A tryptophan in one of the target's loops sits amid the site we are going to look at, with other aromatic rings nearby and a stretch of beta sheet alongside. The target is a PhnB-like domain-containing protein from Alkalibacterium, and the binder was a three-helix miniprotein of 65 residues. All the structures and binding effects here were computed, not measured, and could be mistaken.

Here is the target: MDVNLTSYLMLDGNAKEAISFYSDVFEAKVESMELYKDWPQEFEENIPEGYEDKVIHAHLTLGSSELLLADIFPGQPYTPGSVITLMLDVKKVSDAEKLFEKLSNGGDIIMSLNETSFSPAYAQVKDKFGIEWQIVTDSPEMN

And here is the starting binder: SREREREEKRQRVLEGFRRMHEKSGGFISLAEFVEIADRMAPALSDEDVDIALEALEELRRELEQ

Computed backbone of the complex, before any changes:
């Protein structure tokens, strides 16, 4: 079986801000960002008032991984969950420190960056957009 | 005719999707276009949803060539 997994963040109208934040935090490349007004003109009257500049689809590259983002259509239920966290594998402790500081800004620290039995630097953060992240340095000890 | 008008609308919609795909540098997959259409569907007539999906199917065929 040949399968690929990609995270698609469906946000509540603040995807532009999130894209800018993740571009800064992860040094992510914004491969594309399309707005609701970019949808075919024949459907322009179906764009909700104030949504012309909201994000209909965005594609970010983080190293070898991808992140998709969009703003949900208004009037749809928006309930941020708590069952998924996104794991960031980081090679250097110094990079994990920078990432932790930036990612936690405006958010909630669930577990501060610290050494654990399985990682020289591990953290759990809920960022200001409500996305839960784990930061782990990639240094498993010898068994 | 209504059929001719529907086909002309479908062609304009297809052109819009083609332009959007090109502008994105190909970073919007066909599956993602379909997801977007589905997200917009509550605001569209059944006919417009069908037109959008038909246009996307034609775009898919164009990109496979």
């Amino acid at each position: 079986m040949d399968v690929n997994l990609t995270s698609y963040l469906m946000l509540d109208g603040n995807a532009k801000e999130a894209i800018s934040f993740y571009s800064d935090v992860f040094e992510a490349k914004v491969e594309s960002m399309e707005l609701y007004k970019d949808w075919p003109q024949e459907f322009e009257e179906n764009i909700p008032e104030g949504y012309e500049d909201k994000v209909i689809h965005a594609h970010l590259t983080l190293g070898s991984s991808e992140l998709l983002l969009a703003d949900i259509f208004p009037g749809q239920p928006y309930t941020p969950g708590s069952v998924i966290t996104l794991m960031l594998d980081v090679k250097k402790v110094s990079d994990a420190e920078k990432l932790f500081e930036k990612l936690s800004n405006g958010g909630d620290i669930i577990m501060s960056l610290n050494e654990t039995s399985f990682s020289p630097a591990y953290a759990q953060v809920k960022d200001k957009f409500g996305i839960e992240w784990q930061i782990v340095t990639d240094s498993p000890e010898m068994n | 005719s209504r059929e001719r008008e529907r086909e002309e609308k479908r062609q304009r919609v297809l052109e819009g999707f083609r332009r959007m795909h090109e502008k994105s540098g190909g970073f919007i997959s066909l599956a993602e276009f379909v997801e977007i259409a589905d997200r917009m569907a509550p605001a569209l007539s059944d006919e417009d949803v069908d037109i959008a999906l038909e246009a996307l199917e034609e775009l898919r065929r164009e990109l496979e060539q």

That tryptophan is the target's Trp39. The binder's first helix lay along it and the loop out to Phe43, its second reached the target's Tyr8, His57 and Phe73, and its third met Phe43. Each mutant was built on the best design so far, the working design, and compared with it.

The binder was first changed by Glu32Asn and Ala52Met, and what followed for predicted binding was enhancement. Asn32 still touched the target's His57 but gave up glutamate's hydrogen bond to it and the contact with Leu68. Met52, in the third helix, reached beyond the target's Phe43 to Trp39, plausibly filling space between the rings. Neither replacement can take sole credit, and both entered the working design.

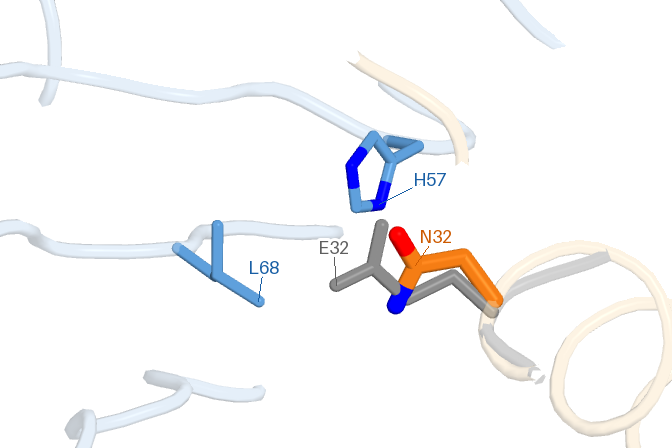
Glu32Asn beside the target's His57 and Leu68, with the old side chain gray, the new one orange and target residues blue. The close-ups each come from a single predicted structure, whose polar contacts are dashed; the text counts only contacts that most of the models share.

The Phe17Leu mutant, set against the working design, was predicted to bind about equally. Leucine touched the target's Trp39 and Pro40 as phenylalanine had, so this first-helix position apparently did not need a ring. Phe17 stayed.

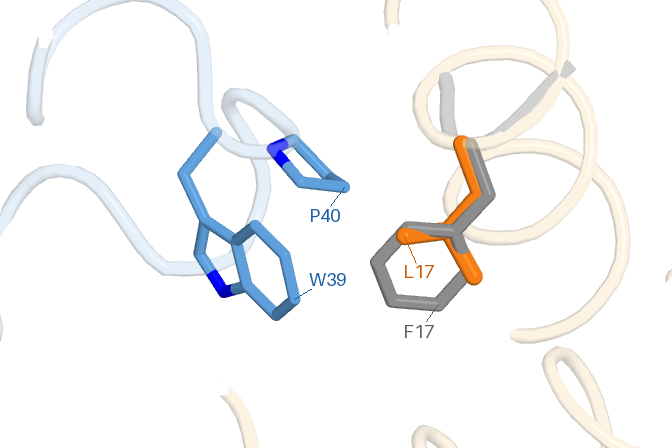
Phe17Leu with the target's Trp39 and Pro40.

Once Ile36Val was in the sequence, predicted affinity was lower. This second-helix residue still met the target's Trp39 and Ile56, but the binder's Met40 lost the target's Tyr36. Valine is a carbon shorter and may have filled the space less snugly.

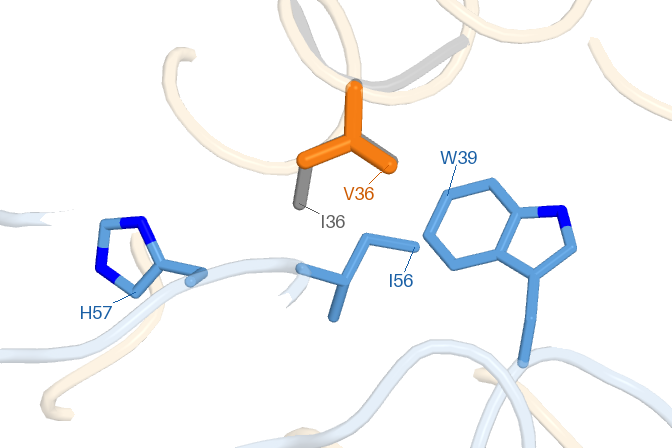
Ile36Val with the target's Trp39, Ile56 and His57.

Ser24Trp with Arg39Leu probably impaired binding severely, and the binder could no longer be placed reliably. The binder's Ser24 had only grazed the target. Its Arg39 had hydrogen-bonded to the target's Tyr8, Tyr36 and the backbones of Ile56 and Asp71, which leucine's side chain cannot do. That is a likely cause, though the bulky tryptophan may have contributed.

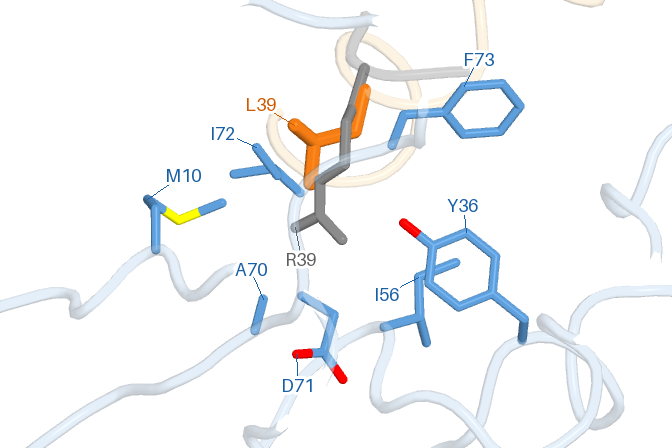
Arg39Leu with target residues including Tyr36, Ile56 and Asp71.

The way I read the prediction, Phe33Val was a large loss for binding. Phenylalanine, in the second helix, had rested against the target's Trp39, which valine scarcely reached. The binder's Arg39 also lost its bonds to the target's Tyr36 and Asp71, suggesting that the ring had steadied the wider interface.

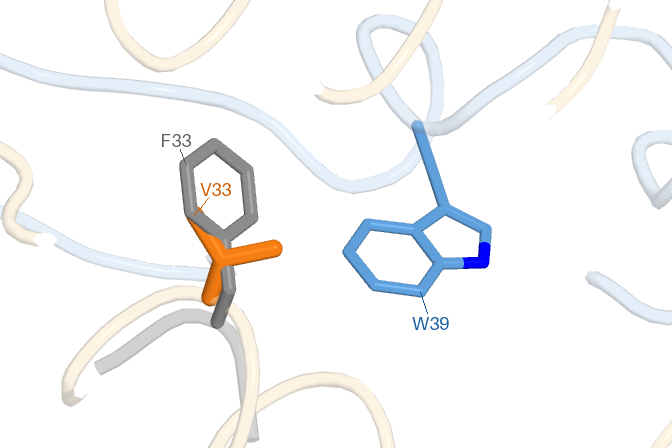
Phe33Val beside the target's Trp39.

With Phe17Met and Asn32Tyr applied, binding was presumably reduced. Met17 kept the contacts with the target's Trp39 and Pro40, while Tyr32 spread from His57 to Tyr8 and Leu68. Touching more of the target was no guarantee of improvement, and these contacts do not tell us which replacement hurt.

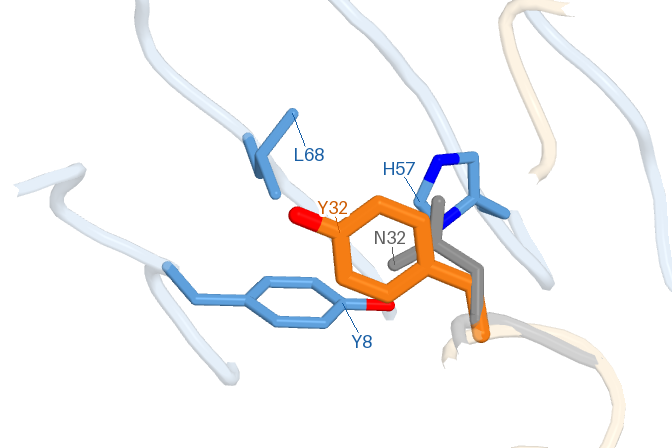
Asn32Tyr with the target's Tyr8, His57 and Leu68.

The binder was next changed by Met20Asn and Ala43Phe, and the computed result was severe impairment. In the first helix, Asn20 traded contact with the target's Glu34 and Trp39 for a hydrogen bond to the Asp38 backbone. The binder's new Phe43 merely kept alanine's partners, Asn46 and Phe73. Uncovering the tryptophan may have been costly, but the added bulk is also a suspect.

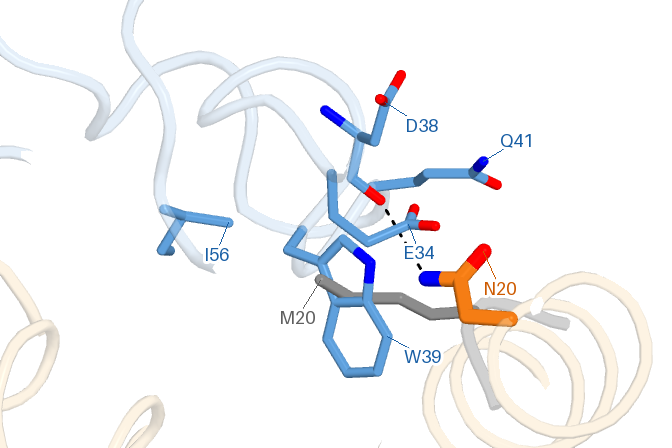
Met20Asn with target residues including Glu34, Asp38 and Trp39.

The mutant carrying Val13Ala and Leu44Ser was modelled as a roughly equivalent binder. Ala13, in the first helix, let go of the target's Pro40 and Glu42. Ser44, in a loop, left the target's Phe43 and hydrogen-bonded to Asn46. The binder's Lys9 and Phe17 now reached that phenylalanine, perhaps compensating. Neither replacement was kept.

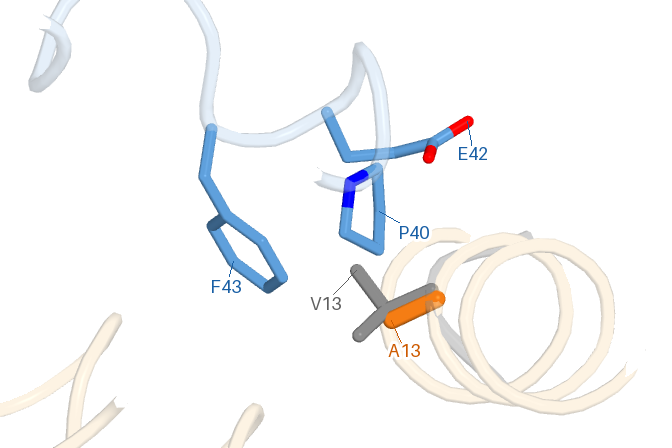
Val13Ala with the target's Pro40, Glu42 and Phe43.

Once Met20Leu was in place, expected affinity was higher. Leucine retained the target's Glu34 and Trp39 and added Asp38, while the binder's Ser24 settled against Glu34. A branched, less flexible hydrophobic side chain probably fitted better beside the tryptophan. Leu20 joined the working design.

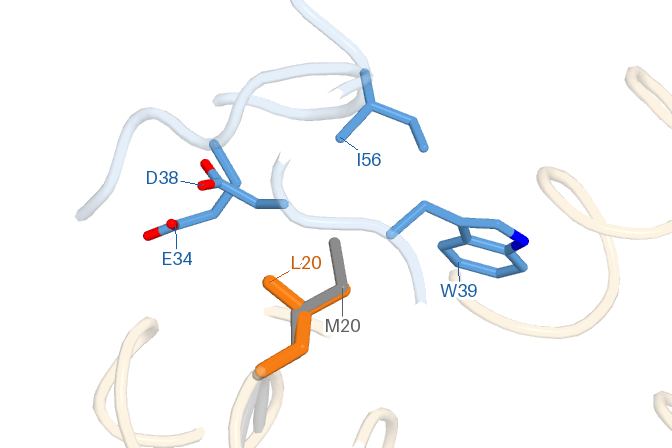
Met20Leu with the target's Glu34, Asp38, Trp39 and Ile56.

Ser24Met with Glu35Ile probably weakened binding greatly. Met24 extended from the target's Glu34 to His57, but Ile35, in the second helix, lost glutamate's hydrogen bond to the target's Tyr8 and found no lasting partner. Either crowding or that missing bond could account for the drop.

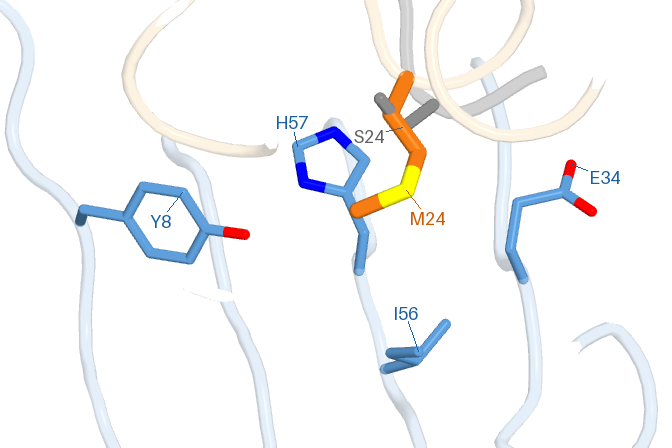
Ser24Met with target residues including Glu34 and His57, the old binder laid onto the new pose.

As I see it, Arg12Asn with Arg39Glu was a major predicted loss. The binder's Asn12 still touched the target's Glu42, but without the salt bridge. Its Glu39 abandoned arginine's whole hydrogen-bond network, touching Phe73 and bonding to Gln76 instead. Glutamate cannot donate to backbone carbonyls, and both replacements removed positive charge facing an acidic site, so both may have hurt.

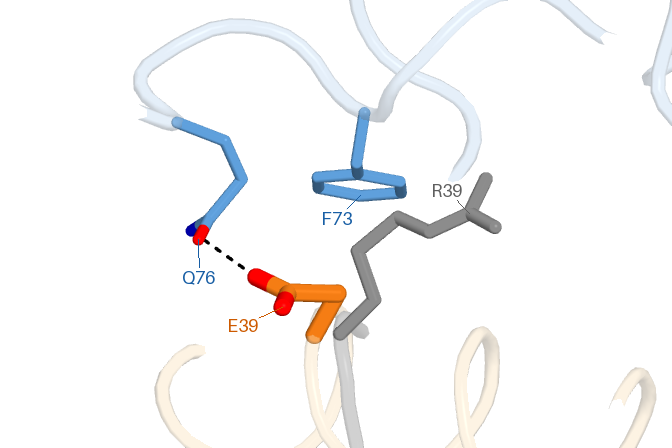
Arg39Glu with the target's Phe73 and Gln76, the old binder laid onto the new pose.

With Ala37Tyr applied, binding was presumably much reduced. Both side chains at this second-helix position only brushed the target's Trp39, and the binder's Leu44 came away from the target's Phe43. The contacts explain little, though a large ring may have disturbed the binder's own packing.

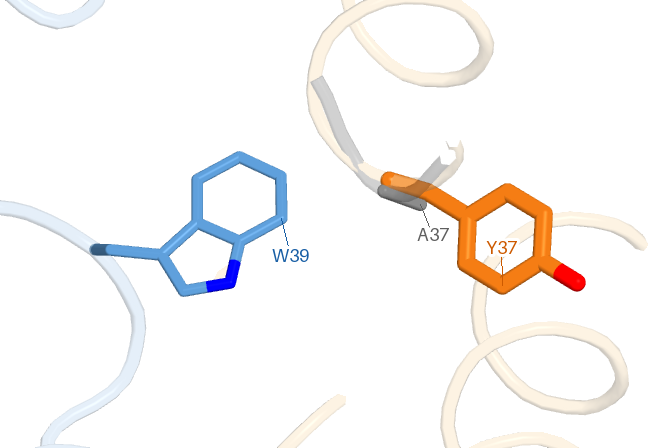
Ala37Tyr near the target's Trp39.

The binder was then changed by Ala43Leu, with no net effect on predicted binding. At the end of the second helix, leucine kept the backbone hydrogen bond to the target's Asn46 and the contact with Phe73, and added Pro48. There seemed to be room but no reward, so alanine remained.

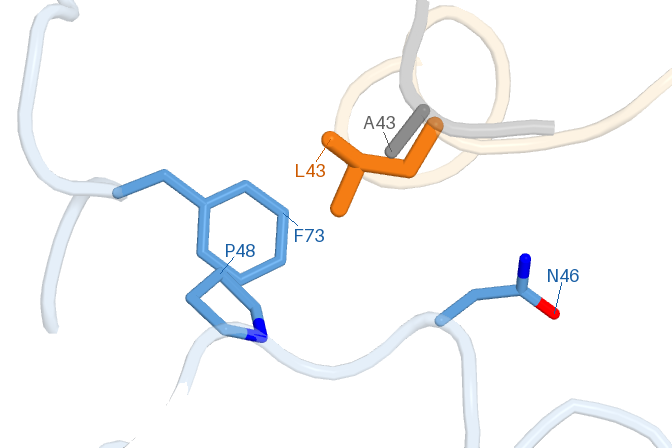
Ala43Leu with the target's Asn46, Pro48 and Phe73.

The Lys23Asn and Ala43Ile mutant was predicted to be a weaker binder than the working design. The binder's Lys23, in the first helix, had formed salt bridges with the target's Glu34 and Asp38, which short, neutral asparagine could not replace. Ile43 kept alanine's partners. I suspect the lost charge, although a beta-branched residue can also strain a helix.

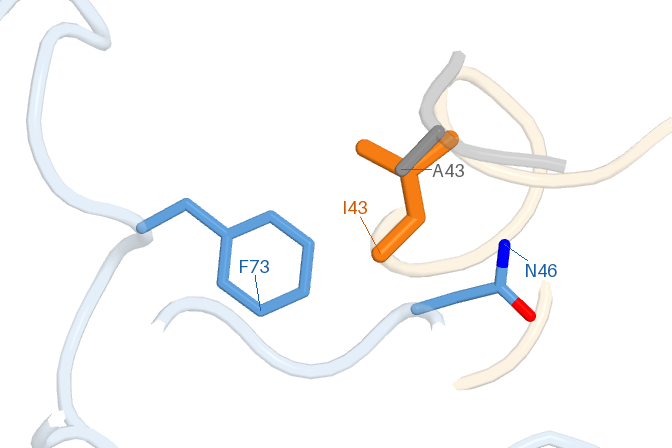
Ala43Ile with the target's Asn46 and Phe73.

Once Asn32Leu was introduced, computed affinity was far lower. In the working design, the binder's Asn32 by now hydrogen-bonded to the target's His57. Leucine, similar in size, could only lean against it, and the binder's Glu35 lost its bond to the target's Tyr8. A small polar group seemed to suit this spot.

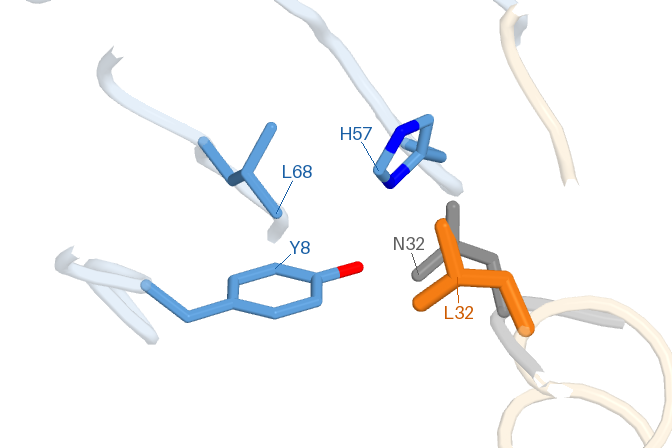
Asn32Leu with the target's Tyr8, His57 and Leu68.

Phe33Gln probably impaired binding a great deal. Like valine, glutamine hardly touched the target's Trp39, and the binder's Leu20 lost the target's Asp38. With both a small hydrophobic residue and a longer polar one faring badly, the large ring looked important.

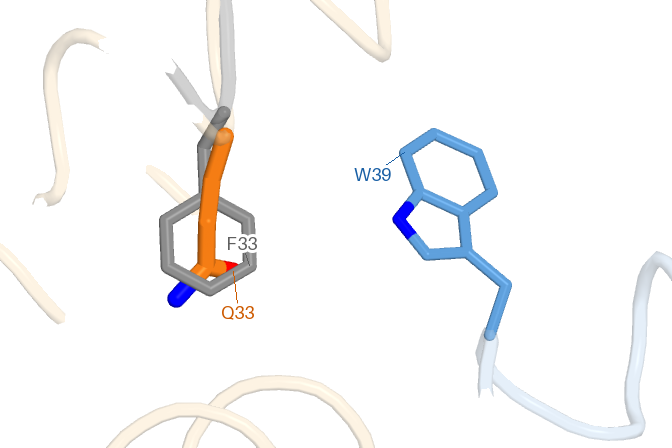
Phe33Gln beside the target's Trp39.

To my eye, Ala37Asn with Ala43Val was a steep loss for modelled binding. Asn37 remained at the fringe of the target's Trp39 and Val43 kept alanine's partners, yet the binder's Met52 slipped off the tryptophan. Both residues favor helices less than alanine does, so the cause may have been structural.

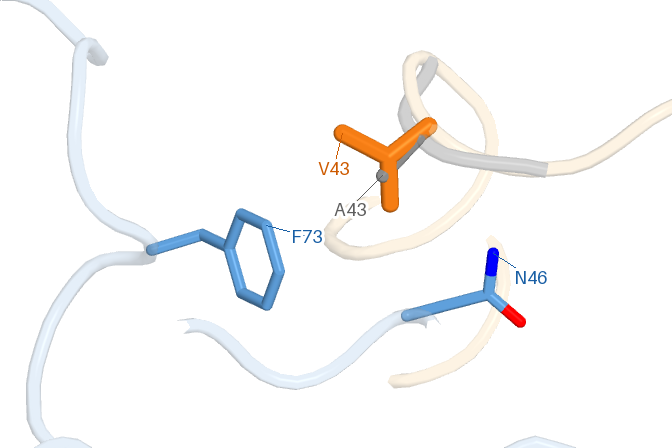
Ala43Val with the target's Asn46 and Phe73.

With Ala37Gly applied, binding was presumably maintained. Glycine, like alanine, lay at the edge of the target's Trp39, and no other contact changed. Since glycine also favors helices poorly, size seems the better explanation for this position's behavior. Alanine stayed.

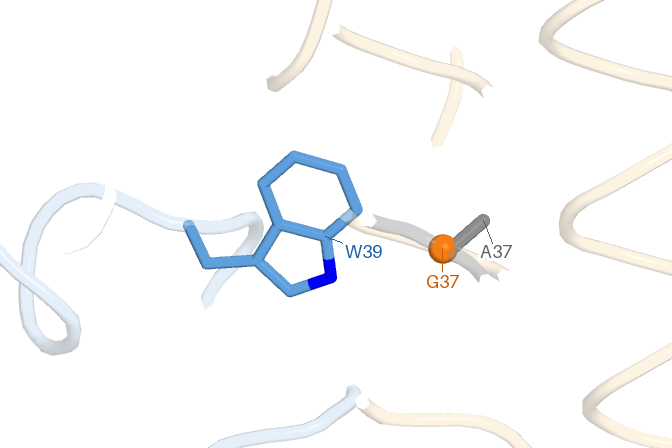
Ala37Gly near the target's Trp39.

The binder was changed by Ala37Trp and Leu44Ser, and what followed in the prediction was severe impairment. The binder's Trp37 gained no real hold on the target's Trp39, while Ser44 lost the target's Phe43 and only skimmed Asn46. Serine had been tolerated earlier, albeit alongside Val13Ala, so I lean toward bulk at position 37 as the cause.

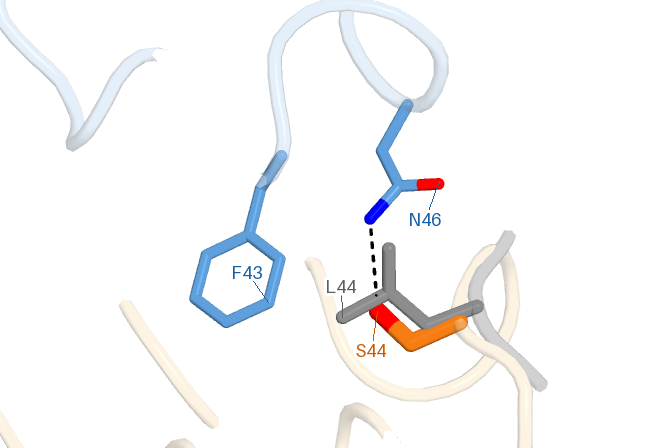
Leu44Ser with the target's Phe43 and Asn46.

The best design overall carried Met20Leu, Glu32Asn and Ala52Met. It was predicted to bind far better than the starting binder, with a confidently modelled interface.

Here is its sequence: SREREREEKRQRVLEGFRRLHEKSGGFISLANFVEIADRMAPALSDEDVDIMLEALEELRRELEQ

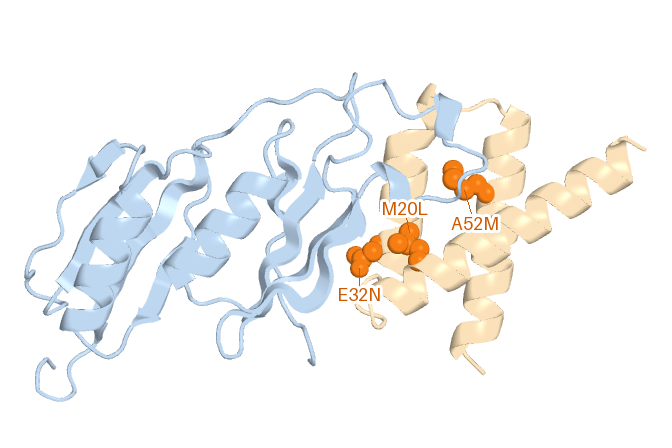
The final complex, with the target pale blue, the binder pale orange and side chains differing from the start as orange spheres.

So what does this target want? The predictions favor a hydrophobic cradle around its Trp39, built from the binder's Leu20, Phe33 and Ile36, with Met40 and Met52 alongside and either phenylalanine or leucine at 17. They favor polar partners around that: a small hydrogen-bonding residue at binder position 32 for the target's His57 and, on evidence from paired replacements, Arg39 for its tyrosines and backbone, Glu35 for its Tyr8, and positive charges at 12 and 23 for its acidic residues. They argue against shrinking binder positions 33 or 36, putting leucine at 32, or placing anything larger than alanine at 37.